# Mutations in a minibinder against an Acidilobus DUF2797 protein

The target is a DUF2797 domain-containing protein from Acidilobus.

Target sequence: MITVGATRAILRLVKQRIGEPALRKVEPPKGFLFVTSQESVDIVTYPASLDYLLVQPEGYSDVFKYTSELKIAQEPWQSYCQWHNGPLDEADDPLKRLYCPVAAEGFCSKHRRSERAIYTLCLDSRSEKALEACKYIDSVVKGEYVVYMLDYGGDKPKVGATRKFRLLERIAEQPHVVATVIMEVDSLLAARKAEMRISSSGIAVESWRHKLLNAQDHYFASLRLSEAASKASKLLGVQWDNKLFSIVSQDFISMRPRVVDAESLVDKSLIPWASWGGFIMFKDSGGSLVAVKSSQLMHKNSLIVDLGST

Starting binder sequence: GRAQLERDLRRAWRIHLQNLEVLRRQGLATPANVGAARRMYLRDRARIVRRFERETGLRVSLAYARSLER

Backbone model:
């Protein structure tokens, strides 16, 4: 049932609040033995919680903070251009952004050649055209970038590159146990090439199919990631600083919601409850918790919201 | 000497087997964790071998070191 005054809206961002870090000494599983002495492992943990959803009413460029009851709209959903006027080279307040109101896959024709679209091309492809995109961004945007790695419980860690100011948010958007920074550079091309070298060497993968992680052992994840980071730093000729960190959502981990497809939630009244790892947890009217992969809803007119309600 | 090398290598292997059992009992014996534990053992094995080679000037073949894994 659609509430009177409801507006069809585009989900643009799942904003997390990342709190103060704390140092955590990581213990091995009880009963584990060591040939000589236990290797000391410390990680820095950042608590994370859902701050708000950033929603754009269909037909408008303005965006709004949304934390209230919503519904998932009936399919099919229309994709919308991903361009916004926020800066590429520094952090901004998402609430002050204007988003393109044009329906399109990825970027509309007006914004297909924008700096934001070219930046996306640089990071999403291994082609020579993508590397030229990286060079172009370096020529027009003065930025700082990081090459990072994270352990998600797989055989190989994931490697990525992102803008330095976005590191914690970028890691929080991915299921992970621990993460680390391999290098910092002021060239997007250099960051992308380093990422590609690490993945081509077999030390890490550039992508994996995201899913919620079962209970994980931080000690072994830290040892695995440290070994891979040491190899990556030697490959690149850089010094790795041995710093490990993790973004932790206590609500998401403790509640272990069932993951469902977003279309199964149509017509249900939902409250955004938590987010982590690229998933949004909703609480339904019966108090049950379910999670959906945020990419199913992002940049589409997938929501029905009530912006006029008090 | 050689006797000490063999004792150290056998102890490292026994510790490895016990650690795999710890992982199994606690429901942590995933491929990733078993792999991590194995790599820990391999580092210990390499450390033991390098110490012997440094102290004696002799070389230890991989095949010999692996022959002690029973």
């Amino acid at each position: 049932m659609i509430t009177v005054g409801a507006t069809r809206a585009i989900l643009r961002l799942v904003k997390q609040r990342i709190g103060e870090p704390a140092l955590r000494k990581v213990e091995p599983p009880k009963g584990f033995l060591f040939v000589t002495s236990q290797e000391s492992v410390d990680i820095v943990t950042y608590p994370a919680s859902l701050d708000y959803l950033l929603v754009q009413p269909e037909g408008y460029s303005d965006v709004f903070k949304y934390t209230s009851e919503l519904k998932i709209a009936q399919e099919p959903w229309q994709s919308y251009c991903q361009w916004h006027n926020g800066p590429l080279d520094e952090a901004d307040d998402p609430l002050k952004r204007l988003y393109c109101p044009v329906a399109a896959e990825g970027f509309c024709s007006k914004h297909r050649r924008s700096e934001r679209a070219i930046y996306t091309l640089c990071l999403d492809s291994r082609s020579e055209k993508a590397l030229e995109a990286c060079k172009y961004i370096d020529s027009v945007v003065k930025g700082e970038y990081v090459v990072y790695m994270l352990d998600y419980g797989g055989d190989k860690p994931k490697v990525g590159a992102t803008r330095k100011f976005r590191l914690l948010e970028r890691i929080a958007e991915q299921p992970h146990v621990v993460a680390t920074v391999i290098m910092e550079v002021d060239s997007l091309l250099a960051a992308r090439k380093a990422e590609m070298r690490i993945s081509s060497s077999g030390i890490a993968v550039e992508s994996w199919r995201h899913k919620l992680l079962n209970a994980q052992d931080h000690y072994f994840a830290s040892l695995r990631l440290s070994e891979a980071a040491s190899k990556a730093s030697k490959l690149l000729g850089v010094q790795w600083d041995n710093k490990l960190f993790s973004i932790v959502s206590q609500d998401f981990i403790s509640m272990r919601p069932r993951v469902v497809d977003a279309e199964s939630l149509v017509d249900k009244s939902l409250i955004p409850w938590a987010s982590w790892g690229g998933f949004i947890m909703f609480k339904d009217s019966g108090g049950s918790l379910v999670a959906v992969k945020s990419s199913q809803l992002m940049h589409k007119n997938s929501l029905i919201v009530d912006l006029g309600s008090t | 000497g050689r006797a000490q090398l063999e004792r150290d290598l056998r102890r490292a292997w026994r510790i490895h087997l016990q650690n795999l059992e710890v992982l199994r009992r606690q429901g942590l014996a995933t491929p990733a964790n078993v792999g991590a534990a194995r790599r820990m053992y391999l580092r210990d094995r390499a450390r033991i071998v390098r110490r012997f080679e440094r102290e004696t000037g002799l070389r230890v073949s991989l095949a010999y070191a692996r022959s002690l894994e029973r």

All structures and binding effects described here come from computation rather than experiment.

## Arg25Glu/Gly35Arg/Ala37Val

The mutant Arg25Glu/Gly35Arg/Ala37Val comes out ahead of the starting design in the prediction and becomes the running best. In the binder's second helix, Ala37 only grazes target Phe32 and Phe220, whereas the larger valine packs against both rings. Binder Arg35 brushes target Asp155, where glycine made no lasting contact, and position 25 stays off the target. Better hydrophobic filling is a plausible cause, although no mutation is tested alone.

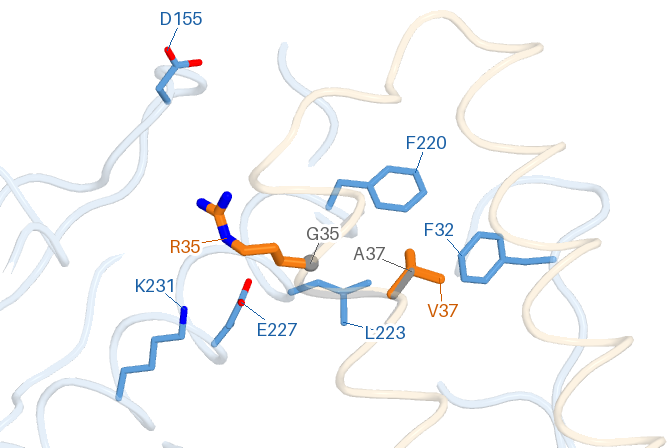
Ala37Val and Gly35Arg near target Phe32, Phe220 and Asp155, with the old binder overlaid on the new pose, old side chains gray, new ones orange and target residues blue. Here and below, any dashes link polar atoms that lie close in one sampled model; some don't hold up in repeat predictions, and the text doesn't count them.

## Asn19Tyr/Gln26Ile

Asn19Tyr/Gln26Ile brings a large predicted loss and yields no reliable bound arrangement. In the running best, these first-helix residues hydrogen-bond to the target backbone, Asn19 at Leu33 and Gln26 at Lys30. Isoleucine has no side-chain group for such a bond, and tyrosine may be too bulky for the place of Asn19 against target Phe32. Either could be responsible.

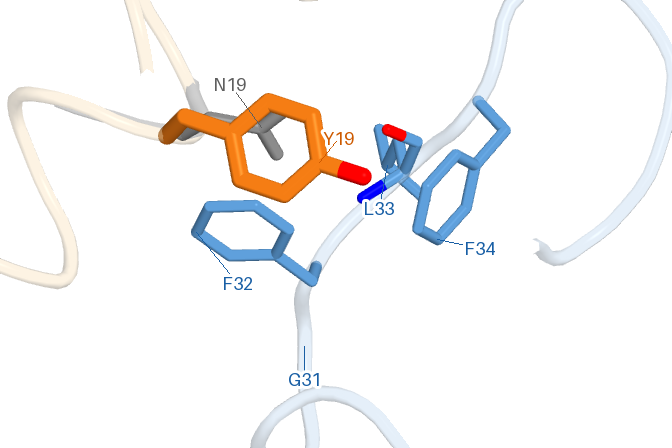
Asn19Tyr, laid onto the earlier design's pose, beside target Gly31, Phe32, Leu33 and Phe34.

## Arg35Lys/Val37Leu

With Arg35Lys/Val37Leu, predicted binding is essentially unchanged, and the running best stays. Binder Lys35 forms a salt bridge with target Asp155, and Leu37 covers the same two phenylalanines as valine. Binder Arg39 also comes near the like-charged target Lys231, which may offset the new bridge.

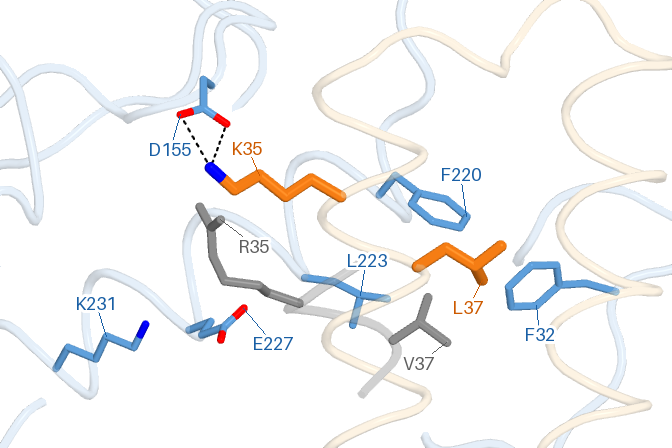
Val37Leu and Arg35Lys with target Phe32, Phe220 and Asp155.

## Ala36Leu/Leu62Glu

Ala36Leu/Leu62Glu is far superior by the score and is carried forward. Binder Ala36, in the second helix, makes only glancing contact with target Arg224. Leucine reaches Phe220, Leu223 and Arg224 on the target helix, a site where an aromatic ring, an aliphatic side chain and an arginine's hydrocarbon stem can all bury nonpolar surface. Position 62, in the third helix, has no persistent target contact with either residue, so Leu36 is the likelier contributor.

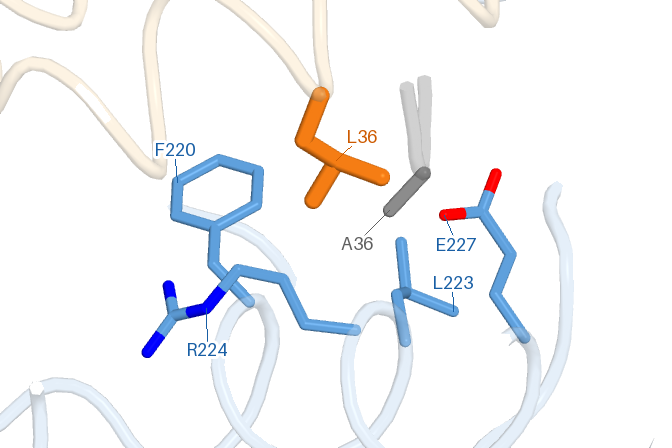
Ala36Leu against target Phe220, Leu223, Arg224 and Glu227.

## Leu28Phe/Arg39Lys

Leu28Phe/Arg39Lys is expected to be a much weaker binder than the running best. Leu28, in the loop between the binder's first two helices, touches target Pro29 and Asp217, but phenylalanine retains only Asp217. Binder Lys39 keeps the salt bridge to target Glu227 while lying close to the positive Lys231. Binder Arg43 loses its own bridge to Glu227, and Ala32 and Leu36 lose contact with target Arg224, suggesting that the second helix sits less well.

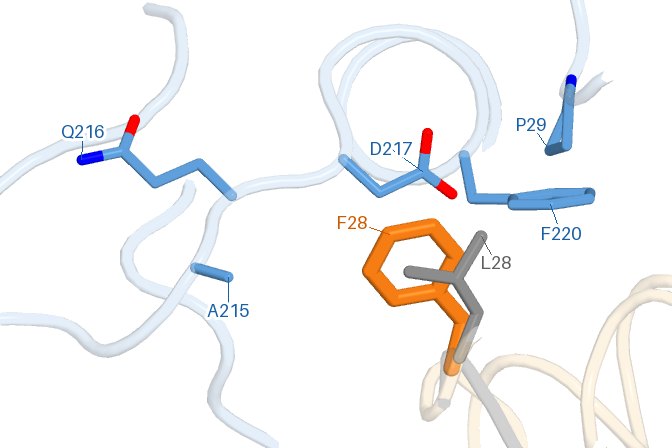
Leu28Phe near target Pro29, Asp217 and Phe220.

## Gln18Glu/Leu28Met

Gln18Glu/Leu28Met is level with the running best by the score and is not adopted. Binder Glu18 still rests on target Leu33 but lacks the glutamine's hydrogen bond to the Gly31 backbone. The flexible Met28 keeps target Pro29 and exchanges Asp217 for Phe220. Both changes appear tolerated, unless their effects cancel.

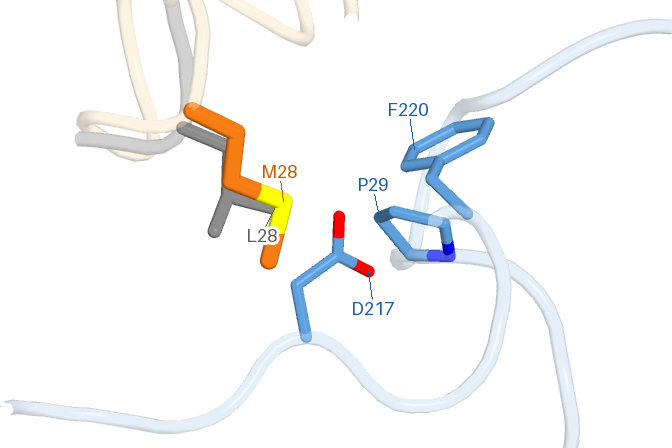
Leu28Met with target Pro29, Asp217 and Phe220.

## Ile15Trp/Gln26Met/Asp44Val

The prediction places Ile15Trp/Gln26Met/Asp44Val far behind. Binder Ile15 and Asp44 both pack against target Val35, and their replacements contact Phe34 instead, with Trp15 retaining Leu33. Binder Met26 trades the hydrogen bond to the target's Lys30 backbone for packing on Pro29, which binder Leu28 no longer touches. The added hydrophobic surface apparently does not compensate for the displaced contacts.

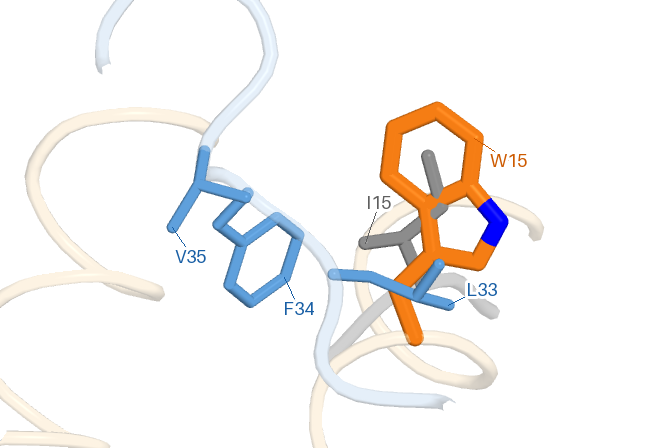
Ile15Trp beside target Leu33, Phe34 and Val35.

## Leu28His/Ala32Leu

A large predicted loss accompanies Leu28His/Ala32Leu. Like phenylalanine, histidine at binder position 28 keeps target Asp217 and gives up Pro29, so a flat ring may fit this site poorly. Binder Ala32 lies against target Arg224, and leucine extends to Asp155 as well. Placing a nonpolar group by that carboxylate could hinder its hydration without supplying a partner for the charge.

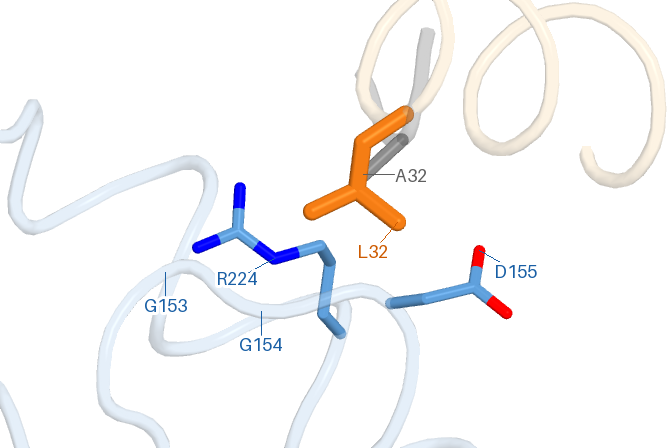
Ala32Leu near target Gly154, Asp155 and Arg224.

## Gln18Ile/Asp44Gln

Gln18Ile/Asp44Gln is inferior by the score. Binder Ile18 retains target Leu33 without the Gly31 hydrogen bond, but Glu18 also lacked that bond with no net cost. Binder Gln44 still contacts target Val35, while binder Ile15 loses it. Removal of the charge at position 44 or a branched residue at 18 may disturb local packing; the contacts do not decide between them.

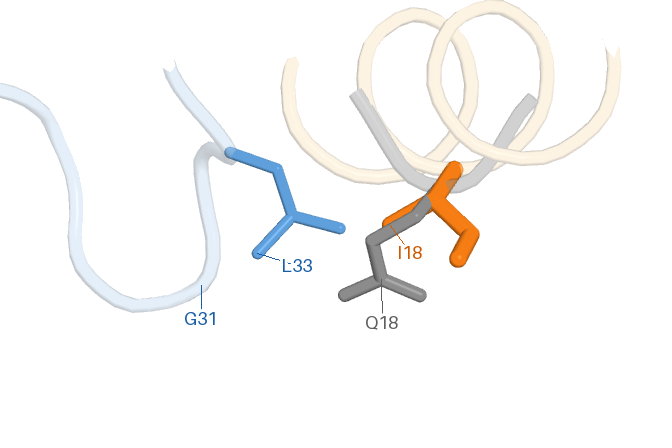
Gln18Ile with target Gly31 and Leu33.

## Arg11Ile/Asn19Asp

Arg11Ile/Asn19Asp falls far behind the running best in the prediction. Arg11, in the binder's first helix, donates a hydrogen bond to the target's Val35 backbone, whereas isoleucine makes no stable contact. Binder Asp19 keeps a bond to the target's Leu33 backbone and packs on Phe32 and Leu33. The lost arginine bond and a charge placed among hydrophobic residues are both plausible costs.

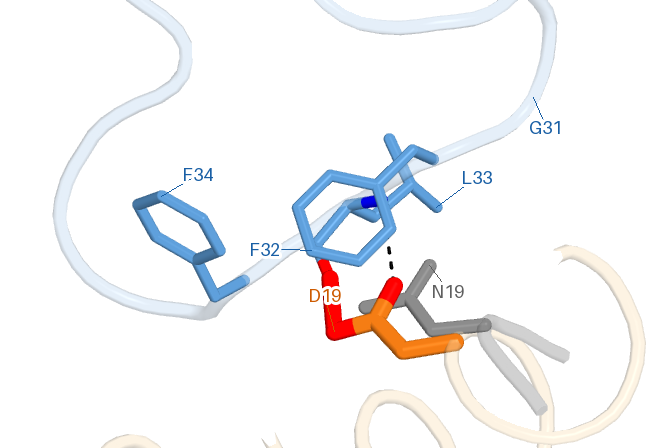
Asn19Asp beside target Gly31, Phe32, Leu33 and Phe34.

## Glu25Arg/Leu36Phe/Leu68Phe

Glu25Arg/Leu36Phe/Leu68Phe is expected to bind more weakly than the running best. Binder positions 25 and 68 remain clear of the target, and Phe36 touches the same target residues as leucine: Phe220, Leu223 and Arg224. Binder Ile15 loses target Val35. The rigid ring may fit less comfortably, but the contacts explain little of the difference.

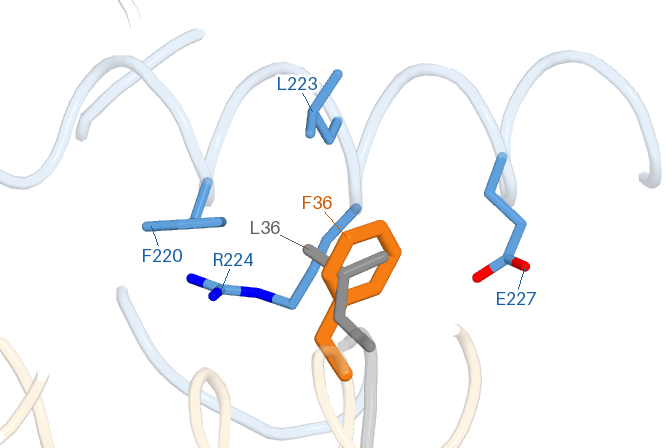
Leu36Phe against target Phe220, Leu223, Arg224 and Glu227.

## Gln18Lys/Leu23Ile

Gln18Lys/Leu23Ile gives a predicted gain and becomes the running best. In the binder's first helix, Leu23 touches only target Phe220, whereas isoleucine contacts Phe32 too, spanning the aromatic pair. Binder Lys18 keeps target Leu33, presumably through its hydrocarbon stem, and forgoes the Gly31 hydrogen bond. The extra packing offers a reasonable explanation, though the lysine may also contribute.

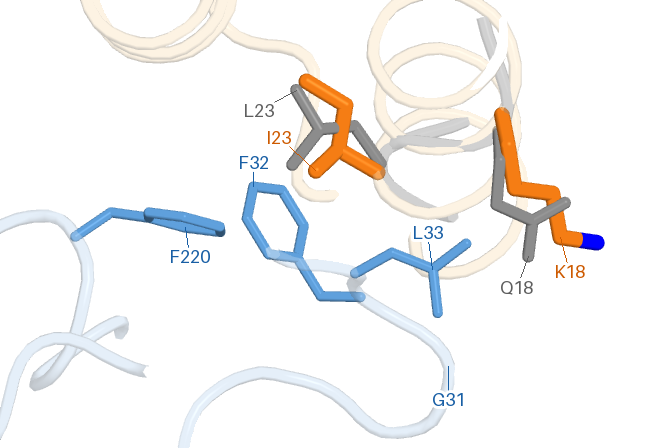
Gln18Lys and Leu23Ile with target Gly31, Phe32, Leu33 and Phe220.

## Leu36Pro/Arg39Leu

By the score, Leu36Pro/Arg39Leu is far inferior. Binder Pro36 keeps the leucine's three target neighbors, but proline lacks a backbone amide hydrogen and tends to distort a helix. Binder Leu39 touches target Glu227 without being able to form a salt bridge. Binder Leu28 and Asn33 also lose target Asp217, consistent with a disturbance extending along the second helix into the loop.

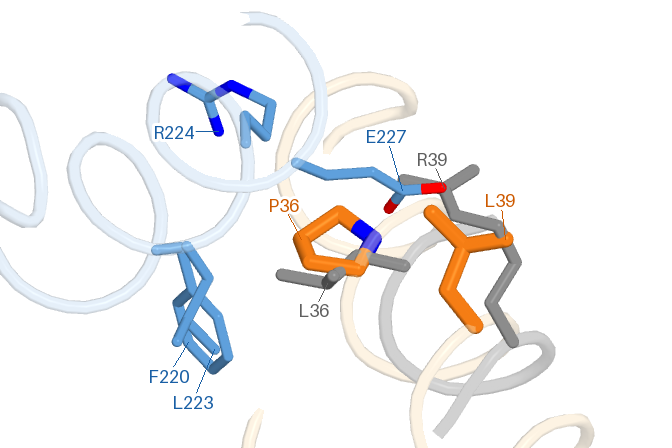
Leu36Pro and Arg39Leu near target Phe220, Leu223, Arg224 and Glu227.

## Ala32Phe/Met40Leu

Much weaker binding is predicted for Ala32Phe/Met40Leu. Binder Met40 reaches target Phe32, Phe34 and Leu223, while the shorter, branched leucine retains only Phe32. The new ring at binder position 32 meets target Asp155, as leucine did there. The salt bridges from binder Arg35 to Asp155 and from Arg43 to Glu227 disappear, as does the hydrogen bond from Asn33 to Asp217. Crowding at one site and underfilling at the other may both matter.

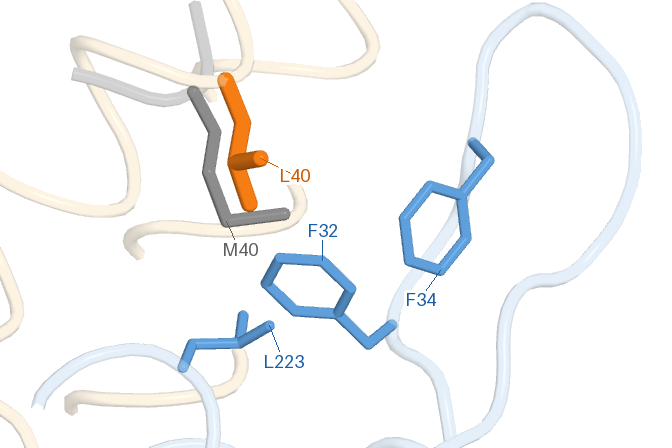
Met40Leu with target Phe32, Phe34 and Leu223.

## Arg11Asp/Leu36Phe

Arg11Asp/Leu36Phe comes out behind in the prediction. Binder Asp11 cannot replace arginine as a donor to the target's Val35 backbone and makes no lasting contact. Binder Phe36 again keeps the leucine's neighbors, while Met40 loses target Leu223. Both mutants containing Phe36 trail their running best, which suggests a preference for leucine without isolating it.

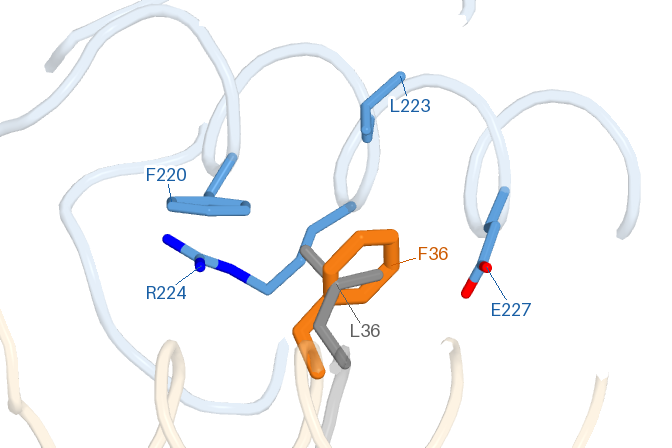
Leu36Phe beside target Phe220, Leu223, Arg224 and Glu227.

## Leu28Met/Asp44Asn

Leu28Met/Asp44Asn produces a large predicted loss. Binder Met28 contacts target Pro29 and Phe220, as it did in an earlier mutant with no net effect, so suspicion falls on Asp44Asn. Asparagine still touches target Val35, but binder Arg11 loses its bond to that residue's backbone, and Met40 loses target Leu223. The aspartate's charge may help organize nearby binder side chains, although this remains an inference.

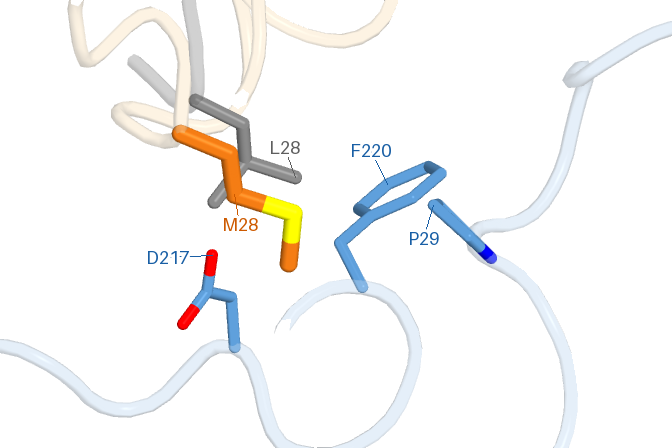
Leu28Met near target Pro29, Asp217 and Phe220.

## The resulting design and the target's preferences

The best design overall carries Gln18Lys/Leu23Ile/Arg25Glu/Gly35Arg/Ala36Leu/Ala37Val/Leu62Glu. It is far superior to the starting design by the score, and its interface is modelled with confidence.

Final binder sequence: GRAQLERDLRRAWRIHLKNLEVIREQGLATPANVRLVRRMYLRDRARIVRRFERETGLRVSEAYARSLER

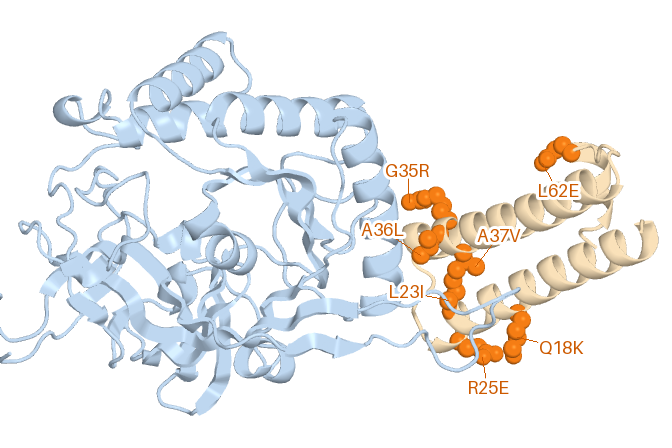
The whole final complex, with the target pale blue, the binder pale orange and side chains that differ from the start shown as orange spheres.

The predictions favor aliphatic side chains over the hydrophobic patch formed by target Phe32, Phe34, Phe220 and Leu223. In the binder, these are isoleucine at 23, leucine at 36, valine or leucine at 37 and the long, flexible methionine at 40. Beside this patch, binder Ile15 covers target Leu33 and Val35, and Leu28 reaches Pro29.

Around that core, the favored designs keep polar residues matched to specific partners. Binder Arg11, Asn19 and Gln26 hydrogen-bond to the backbone of the target loop, and Asn33 bonds to Asp217 and Arg224. A positive residue at binder position 35 pairs with target Asp155, while Arg39 and Arg43 pair with Glu227. The bond from binder position 18 appears dispensable.

Because the mutations come in groups, the cautions are inferences. The predictions disfavor rings at binder positions 15, 19, 28 and 36, bulky residues in place of Ala32, and proline in the second helix. They also weigh against replacing Asp44 or giving up the backbone hydrogen bonds from positions 11 and 26.